Scientist: Which surface of the target, a PqqD family protein, does this 81-residue minibinder cover?

Target: MKTGDPRAIYRRCEDLVVCDLDGGSALLDLNTSTYFKLNGTASFIWEKLGDRPMSADMLAEELIQVYDVDKAVCLPDIQNVLAELATAKLVTTVHP

Starting binder: SNPILKKKLANYPPKILKKLKKNLKKARPLAKIFLKLRRKAAAIEAEEEEEEEELEEVEEQMEEVQEPLSEIVKEIDKLVN

Computed backbone of the complex, before any changes:
Amino acid sequence: MKTGDPRAIYRRCEDLVVCDLDGGSALLDLNTSTYFKLNGTASFIWEKLGDRPMSADMLAEELIQVYDVDKAVCLPDIQNVLAELATAKLVTTVHP
Amino acid sequence: SNPILKKKLANYPPKILKKLKKNLKKARPLAKIFLKLRRKAAAIEAEEEEEEEELEEVEEQMEEVQEPLSEIVKEIDKLVN
């Protein structure tokens, strides 16, 4: 699955302890003894994926409802953050 | 910018690592209970007719476990940041 496909659907990893901290999200993966702290866009994406699996395109639509930015501007940033979340194994793609 | 800060807790000096291991040891049984409760809540919500009283009880139990888990996560945050 290629990173950067705005229609690829991602789901959030559920086997983590989550805590709201300093306006972002702190995550603890007890299986790997790894601590994560998410800021800004990553925290936004993480929170929205808690509601349902979403694509970068869907997340961009959510972001422009809250912030005064164009979808064309925020979509690449969202795609980059999703790729980083996937590399950290915090999200996975959902195959059709 | 780096939107994801990642820290492997095993990679800390002995004095810090001892404190981190103590916190992880406390967190593991609570997290196990929390995850079981979350699966139970999801199963209740998946039923066509939701059992409101049962779901409320499970969610209350989850909150009781989440509170001490959050305190442990905050302690870990202080140790690594």

Colleague: Mostly a sheet and its exposed edge. The binder's short strand pairs with target Y35 and K37, while its two helices lie over target V17, C19, L21, L28 and L30. All structures and binding effects here are computed from modelled interfaces, not measured.

Scientist: Will L69→F/D77→I let the binder engage the target more strongly?

Colleague: No, far less strongly, by prediction. In the starting design, binder L69 touches target V17, and binder D77 hydrogen-bonds to target Y35 and forms a salt bridge with K37. Isoleucine can make neither bond, but the mutant has no reliable placement, so the cause is uncertain.

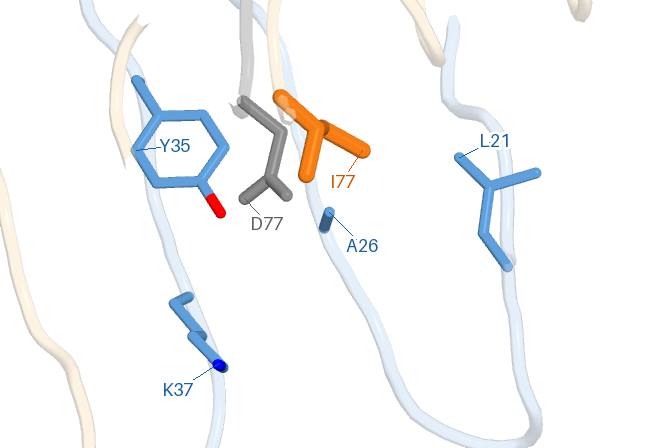
D77→I near target L21, A26, Y35 and K37, with the old side chain gray, the new one orange and target residues blue. Throughout, dashed lines are the polar contacts of just the one model drawn; only those that persist from model to model count as bonds in the text.

Scientist: Which way does L9→T/L24→T shift affinity?

Colleague: Sharply downward, as modelled. Binder L9 rests against target S33 and Y35, and binder L24 against target L28. Threonines offer less nonpolar surface, which may matter, though no dependable complex emerges.

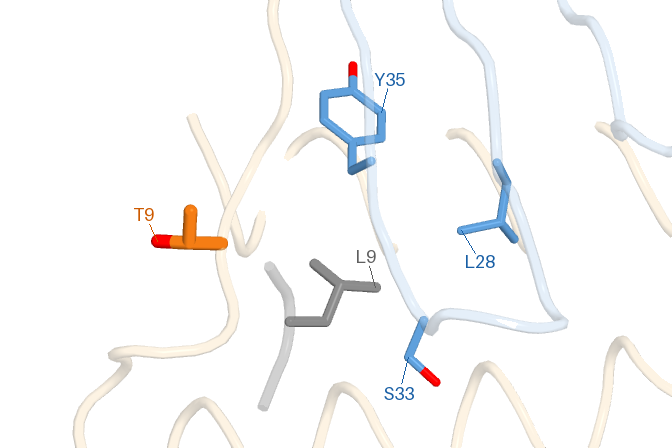
L9→T overlaid on the parent's pose, near target L28, S33 and Y35.

Scientist: Does P3→M/L5→Q enhance binding?

Colleague: Yes, it is predicted to, and this becomes the parent sequence. Both positions keep their backbone bonds to target N39 and K37. Binder position 3 trades target V81 and E84 for T41, position 5 loses its side-chain contact with K37, and binder I4 gains target A42. Replacing rigid proline may let the strand settle better, but neither change is isolated.

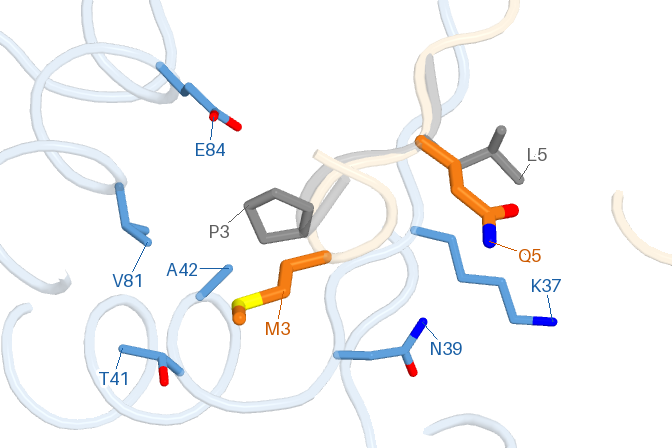
P3→M/L5→Q beside target K37, N39, T41, A42, V81 and E84.

Scientist: Will L24→Y/D77→I give a stronger hold?

Colleague: No, a much weaker one is expected. Binder Y24 adds target L30 and S33 to its L28 contact. But I77 meets target C19 and A26 instead of bonding to Y35 and K37, and binder L9 and I76 also leave Y35. The new contacts apparently cannot compensate.

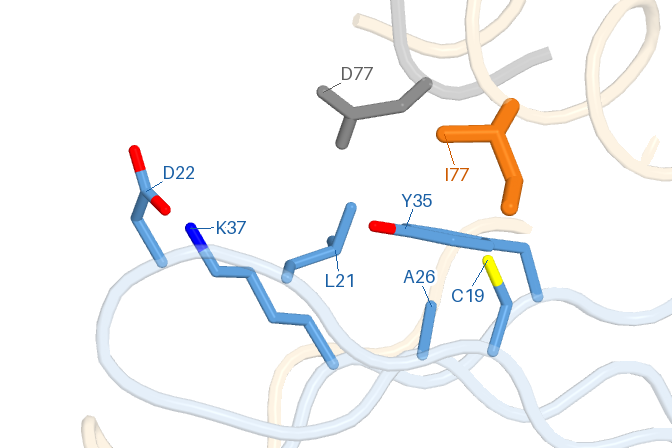
D77→I among target C19, L21, D22, A26, Y35 and K37.

Scientist: Where does L35→Y/L69→E take affinity?

Colleague: Far down, in the prediction. Binder L35 only grazes target E14 and D15, while L69 covers target V17. A charge against that valine could be costly, but without a trustworthy pose this is conjecture.

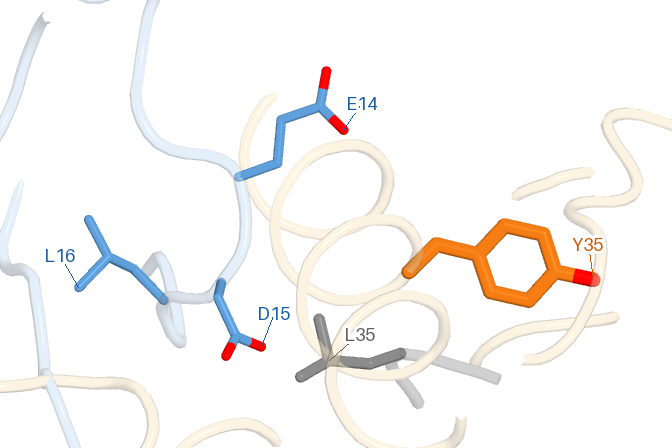
L35→Y overlaid on the parent's pose, near target E14, D15 and L16.

Scientist: Does the K7→Y/K36→R mutant improve binding?

Colleague: Yes, computed binding improves, so both changes join the parent sequence. Binder Y7 keeps the backbone bond to target Y35 and now lies against Y35 and K37, a flat ring suiting both an aromatic neighbour and a lysine's carbon chain. Binder V73 and D77 also gain contact with those two, respectively. Neither residue at binder 36 steadily touches the target, so tyrosine is the likelier contributor, though unproven.

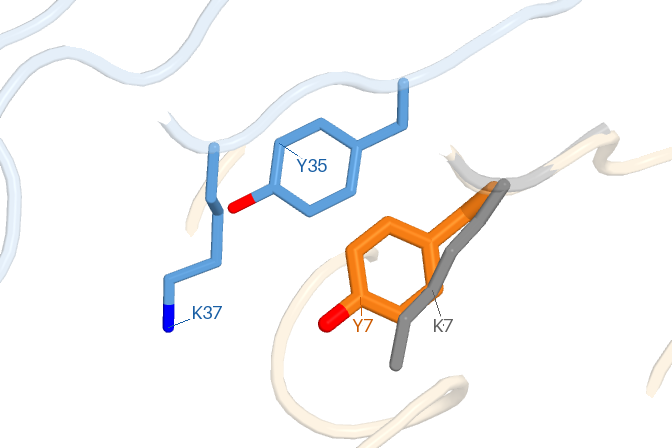
K7→Y beside target Y35 and K37.

Scientist: Will R28→M/R38→E make the binder engage more strongly?

Colleague: No, less strongly, as predicted. Binder M28 still touches target L30 but loses arginine's hydrogen bond to its backbone. Binder E38 loses both contact and backbone bond with target E14, which may repel it.

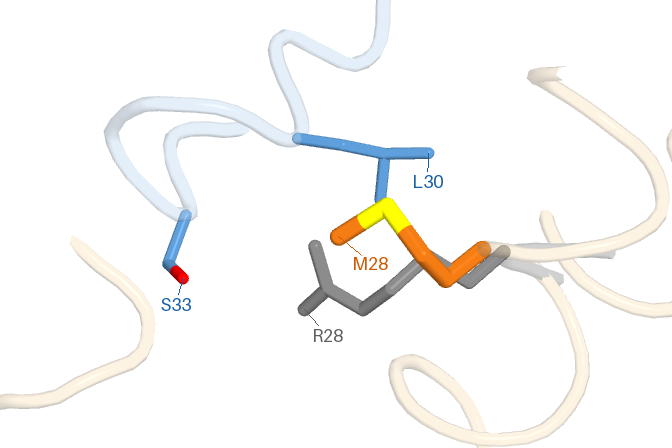
R28→M near target L30 and S33.

Scientist: In which direction does S70→G/D77→R move affinity?

Colleague: Downward; predicted affinity drops steeply. Binder position 70 just brushes target C19 either way, though glycine can loosen a helix. Binder R77 gains a salt bridge with target D22 but gives up the bonds to Y35 and K37, and binder I4, Y7 and L9 each lose a contact. Aspartate's partners seem worth more than relieving its repulsion with D22.

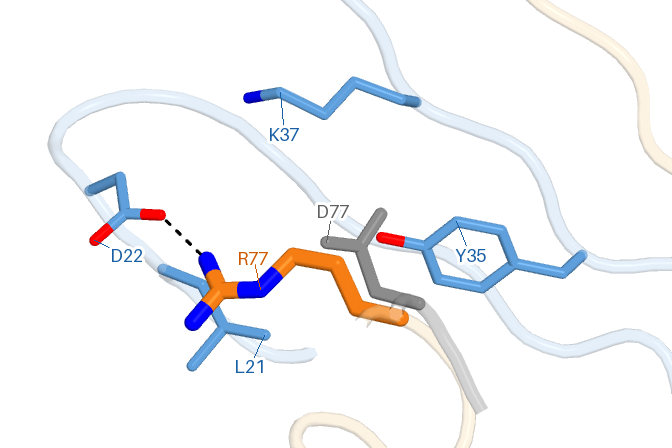
D77→R among target L21, D22, Y35 and K37.

Scientist: Is binding enhanced by Q5→D/L9→K?

Colleague: No, modelled binding is greatly reduced. Binder D5 keeps its backbone bond to target K37 without gaining a salt bridge. Binder K9 loses target Y35 and the backbone bond to S33, and binder M3, I4 and K6 shed contacts too, suggesting the whole strand sits less well.

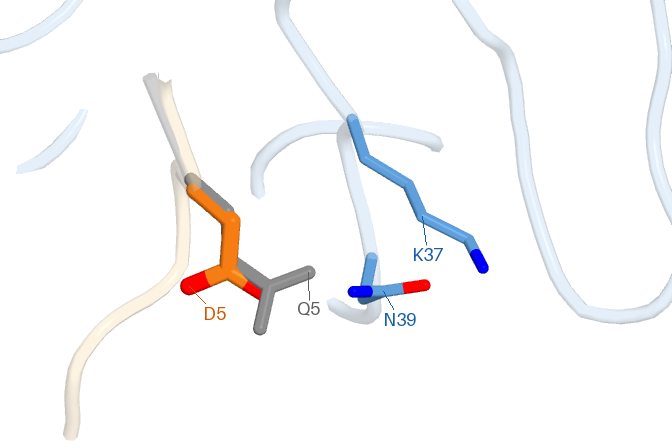
Q5→D near target K37 and N39.

Scientist: Will K6→R strengthen the interaction?

Colleague: No, the prediction is about as strong as before. Both long, positive side chains lie across target T34 and F36, so the parent sequence keeps lysine.

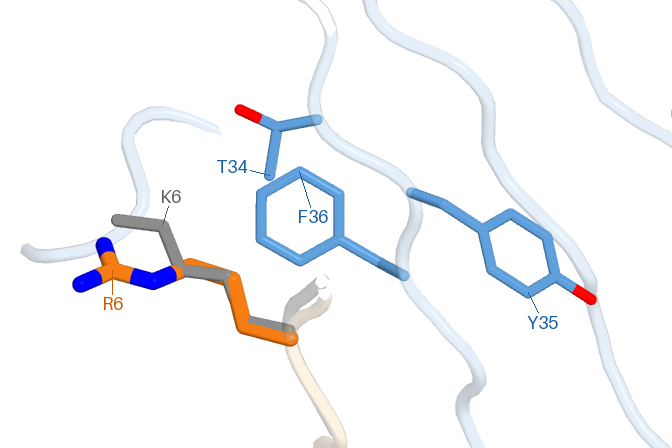
K6→R beside target T34, Y35 and F36.

Scientist: How does L9→A/A10→Y shift affinity?

Colleague: A large drop is expected. Alanine removes most of the binder side chain that meets target S33 and Y35, while position 10, previously skimming S33, becomes bulky. No credible pose is available to separate those effects.

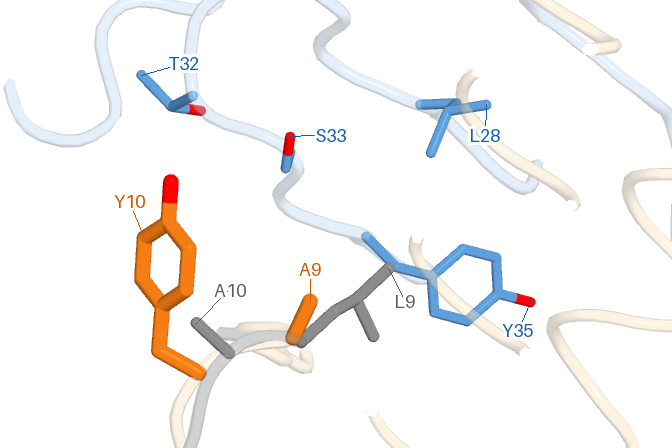
L9→A/A10→Y near target L28, T32, S33 and Y35.

Scientist: Does Y7→V/L9→F enhance binding?

Colleague: No, it reduces predicted binding. Binder F9 keeps leucine's contacts and adds target L28. However, the smaller V7 no longer reaches target K37, and the contacts that binder V73 and D77 gained alongside Y7 disappear. That fits a useful role for tyrosine, although phenylalanine could share the blame.

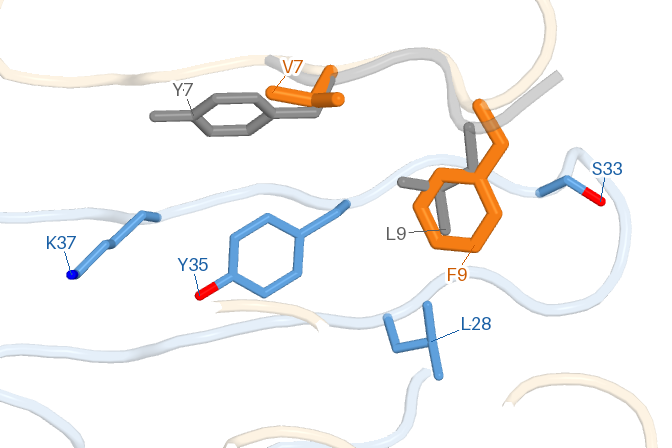
Y7→V/L9→F beside target L28, S33, Y35 and K37.

Scientist: Will the K8→M/I76→V mutant hold more strongly?

Colleague: No, about equally in the model, and the parent sequence stays. Binder position 8 remains peripheral, near target S33 and T34. Binder V76 keeps target Y35 but loses L28, a trim that seems tolerated.

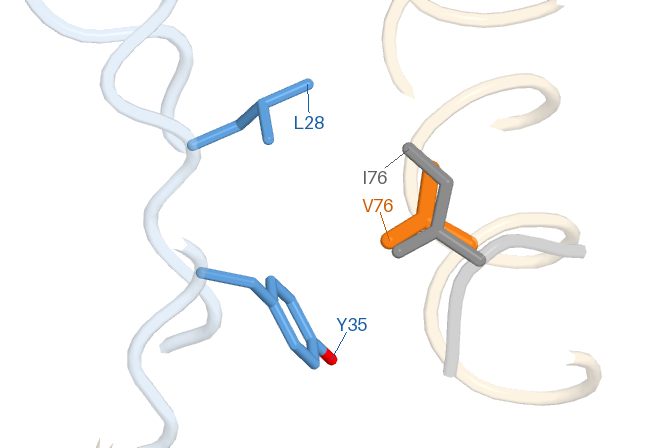
I76→V near target L28 and Y35.

Scientist: Which way does affinity go with K6→Y/L69→A?

Colleague: Downward, by prediction. Binder Y6 meets the same target T34 and F36 as lysine, while A69 hardly reaches target V17. Lost nonpolar cover on V17 is a plausible cause.

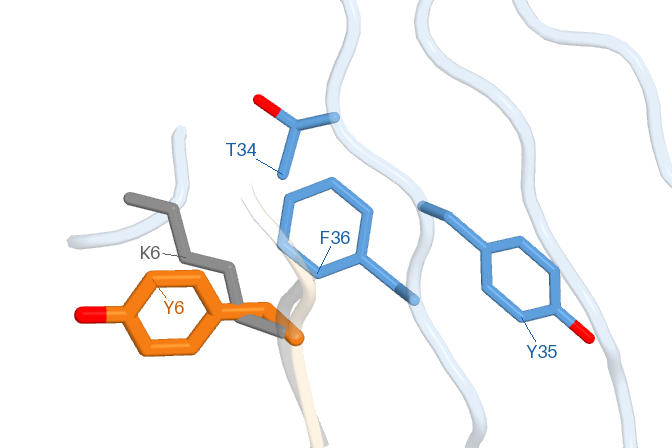
K6→Y beside target T34, Y35 and F36.

Scientist: Does R28→Y improve binding?

Colleague: No, computed binding weakens. Like methionine, tyrosine keeps contact with target L30 but loses the hydrogen bond to its backbone. This change stands alone, which supports the value of arginine's hydrogen-bonding tip.

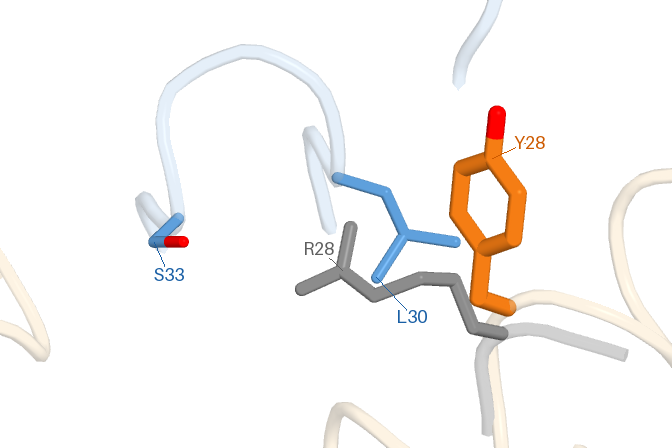
R28→Y near target L30 and S33.

Scientist: Will A31→N let the binder engage more strongly?

Colleague: Yes, more strongly, as modelled, and it enters the parent sequence. Binder A31 scarcely reaches target V17 and L30, whereas asparagine sits against both. No new hydrogen bond appears, so the gain probably comes from filling space.

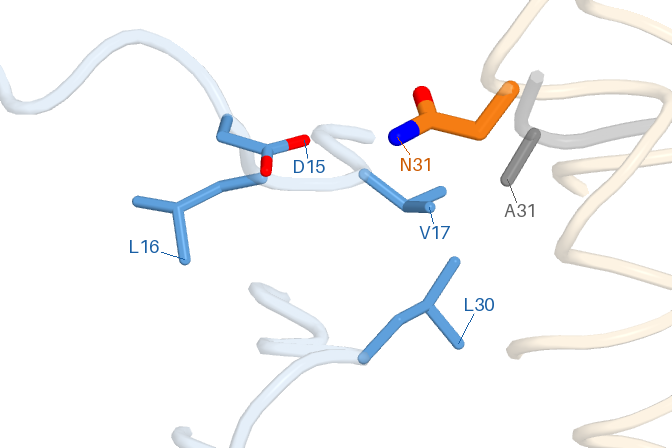
A31→N among target D15, L16, V17 and L30.

Scientist: In which direction does I4→V shift affinity?

Colleague: Neither; predicted affinity is about unchanged, and isoleucine stays. Binder I4 touches target L38, A42, E84 and L85, while valine keeps only L38. The contacts don't explain why that costs so little.

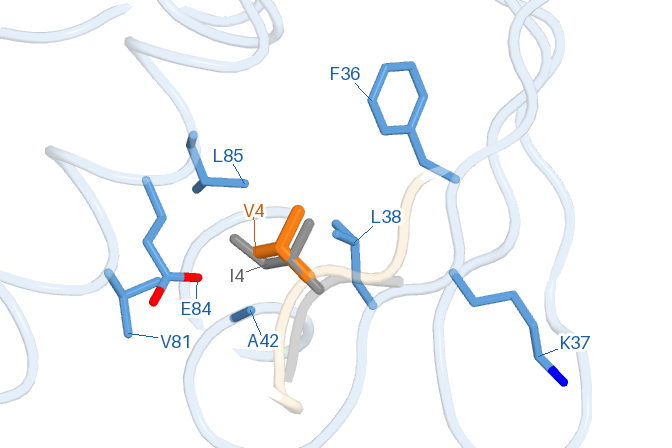
I4→V among target F36, K37, L38, A42, V81, E84 and L85.

Scientist: Does M3→Y/Q5→K enhance binding?

Colleague: No, expected binding is essentially unaltered, so neither is kept. Beyond methionine's contacts with target T41 and V81, binder Y3 touches N39, N80 and E84 and hydrogen-bonds to the target's own D77. Binder K5 simply keeps the backbone bond to target K37. More contacts need not mean a better design.

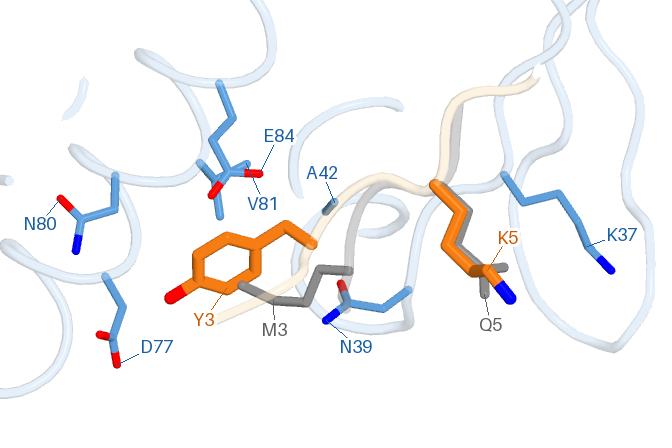
M3→Y/Q5→K near target K37, N39, A42, D77, N80, V81 and E84.

Scientist: Will M3→K give stronger engagement?

Colleague: No, predicted strength is similar. Binder K3 keeps the backbone bond to target N39 and contact with T41, trading V81 for a salt bridge with target D77. Methionine, tyrosine and lysine all seem acceptable here, and the parent sequence stands.

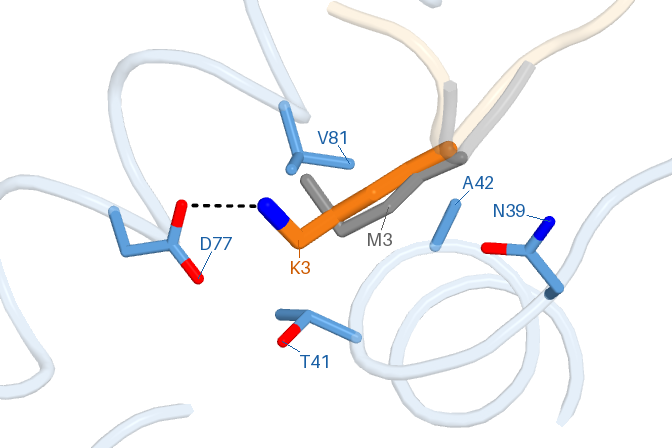
M3→K near target N39, T41, A42, D77 and V81.

Scientist: Which design is best overall?

Colleague: The one carrying P3→M/L5→Q/K7→Y/A31→N/K36→R, predicted to bind far better than the start, with a confidently modelled interface.

Final binder: SNMIQKYKLANYPPKILKKLKKNLKKARPLNKIFLRLRRKAAAIEAEEEEEEEELEEVEEQMEEVQEPLSEIVKEIDKLVN

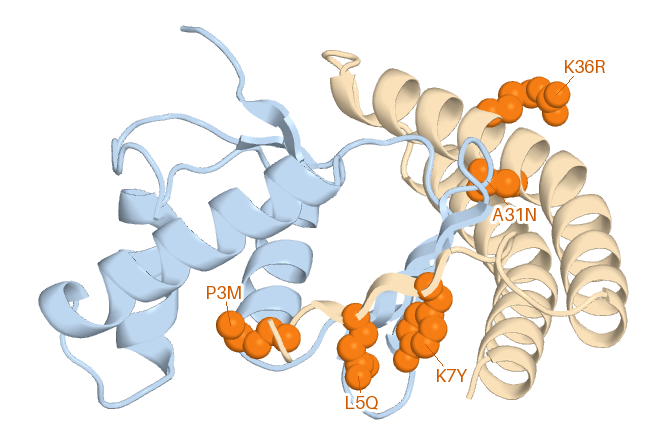
The final complex, with the target pale blue, the binder pale orange and side chains that differ from the start as orange spheres.

Scientist: What does this target want from a binder?

Colleague: The predictions favor backbone pairing from binder positions 3, 5, 7 and 9 to target N39, K37, Y35 and S33. Around target Y35, they favor tyrosine at binder 7, leucine at 9, and aspartate at 77 bonding to Y35 and K37. Target V17 and L30 suit leucine at binder 69, asparagine at 31 and arginine at 28. Leucine at binder 24 and arginine at 38 also look worth keeping, while 3, 4, 6, 8 and 76 tolerate some variation.

The models discourage losing the polar bonds at binder 28 and 77, or putting small or charged residues at 9 and 69. Apart from positions 28 and 31, the evidence for these side-chain preferences comes from paired changes, so it remains an inference.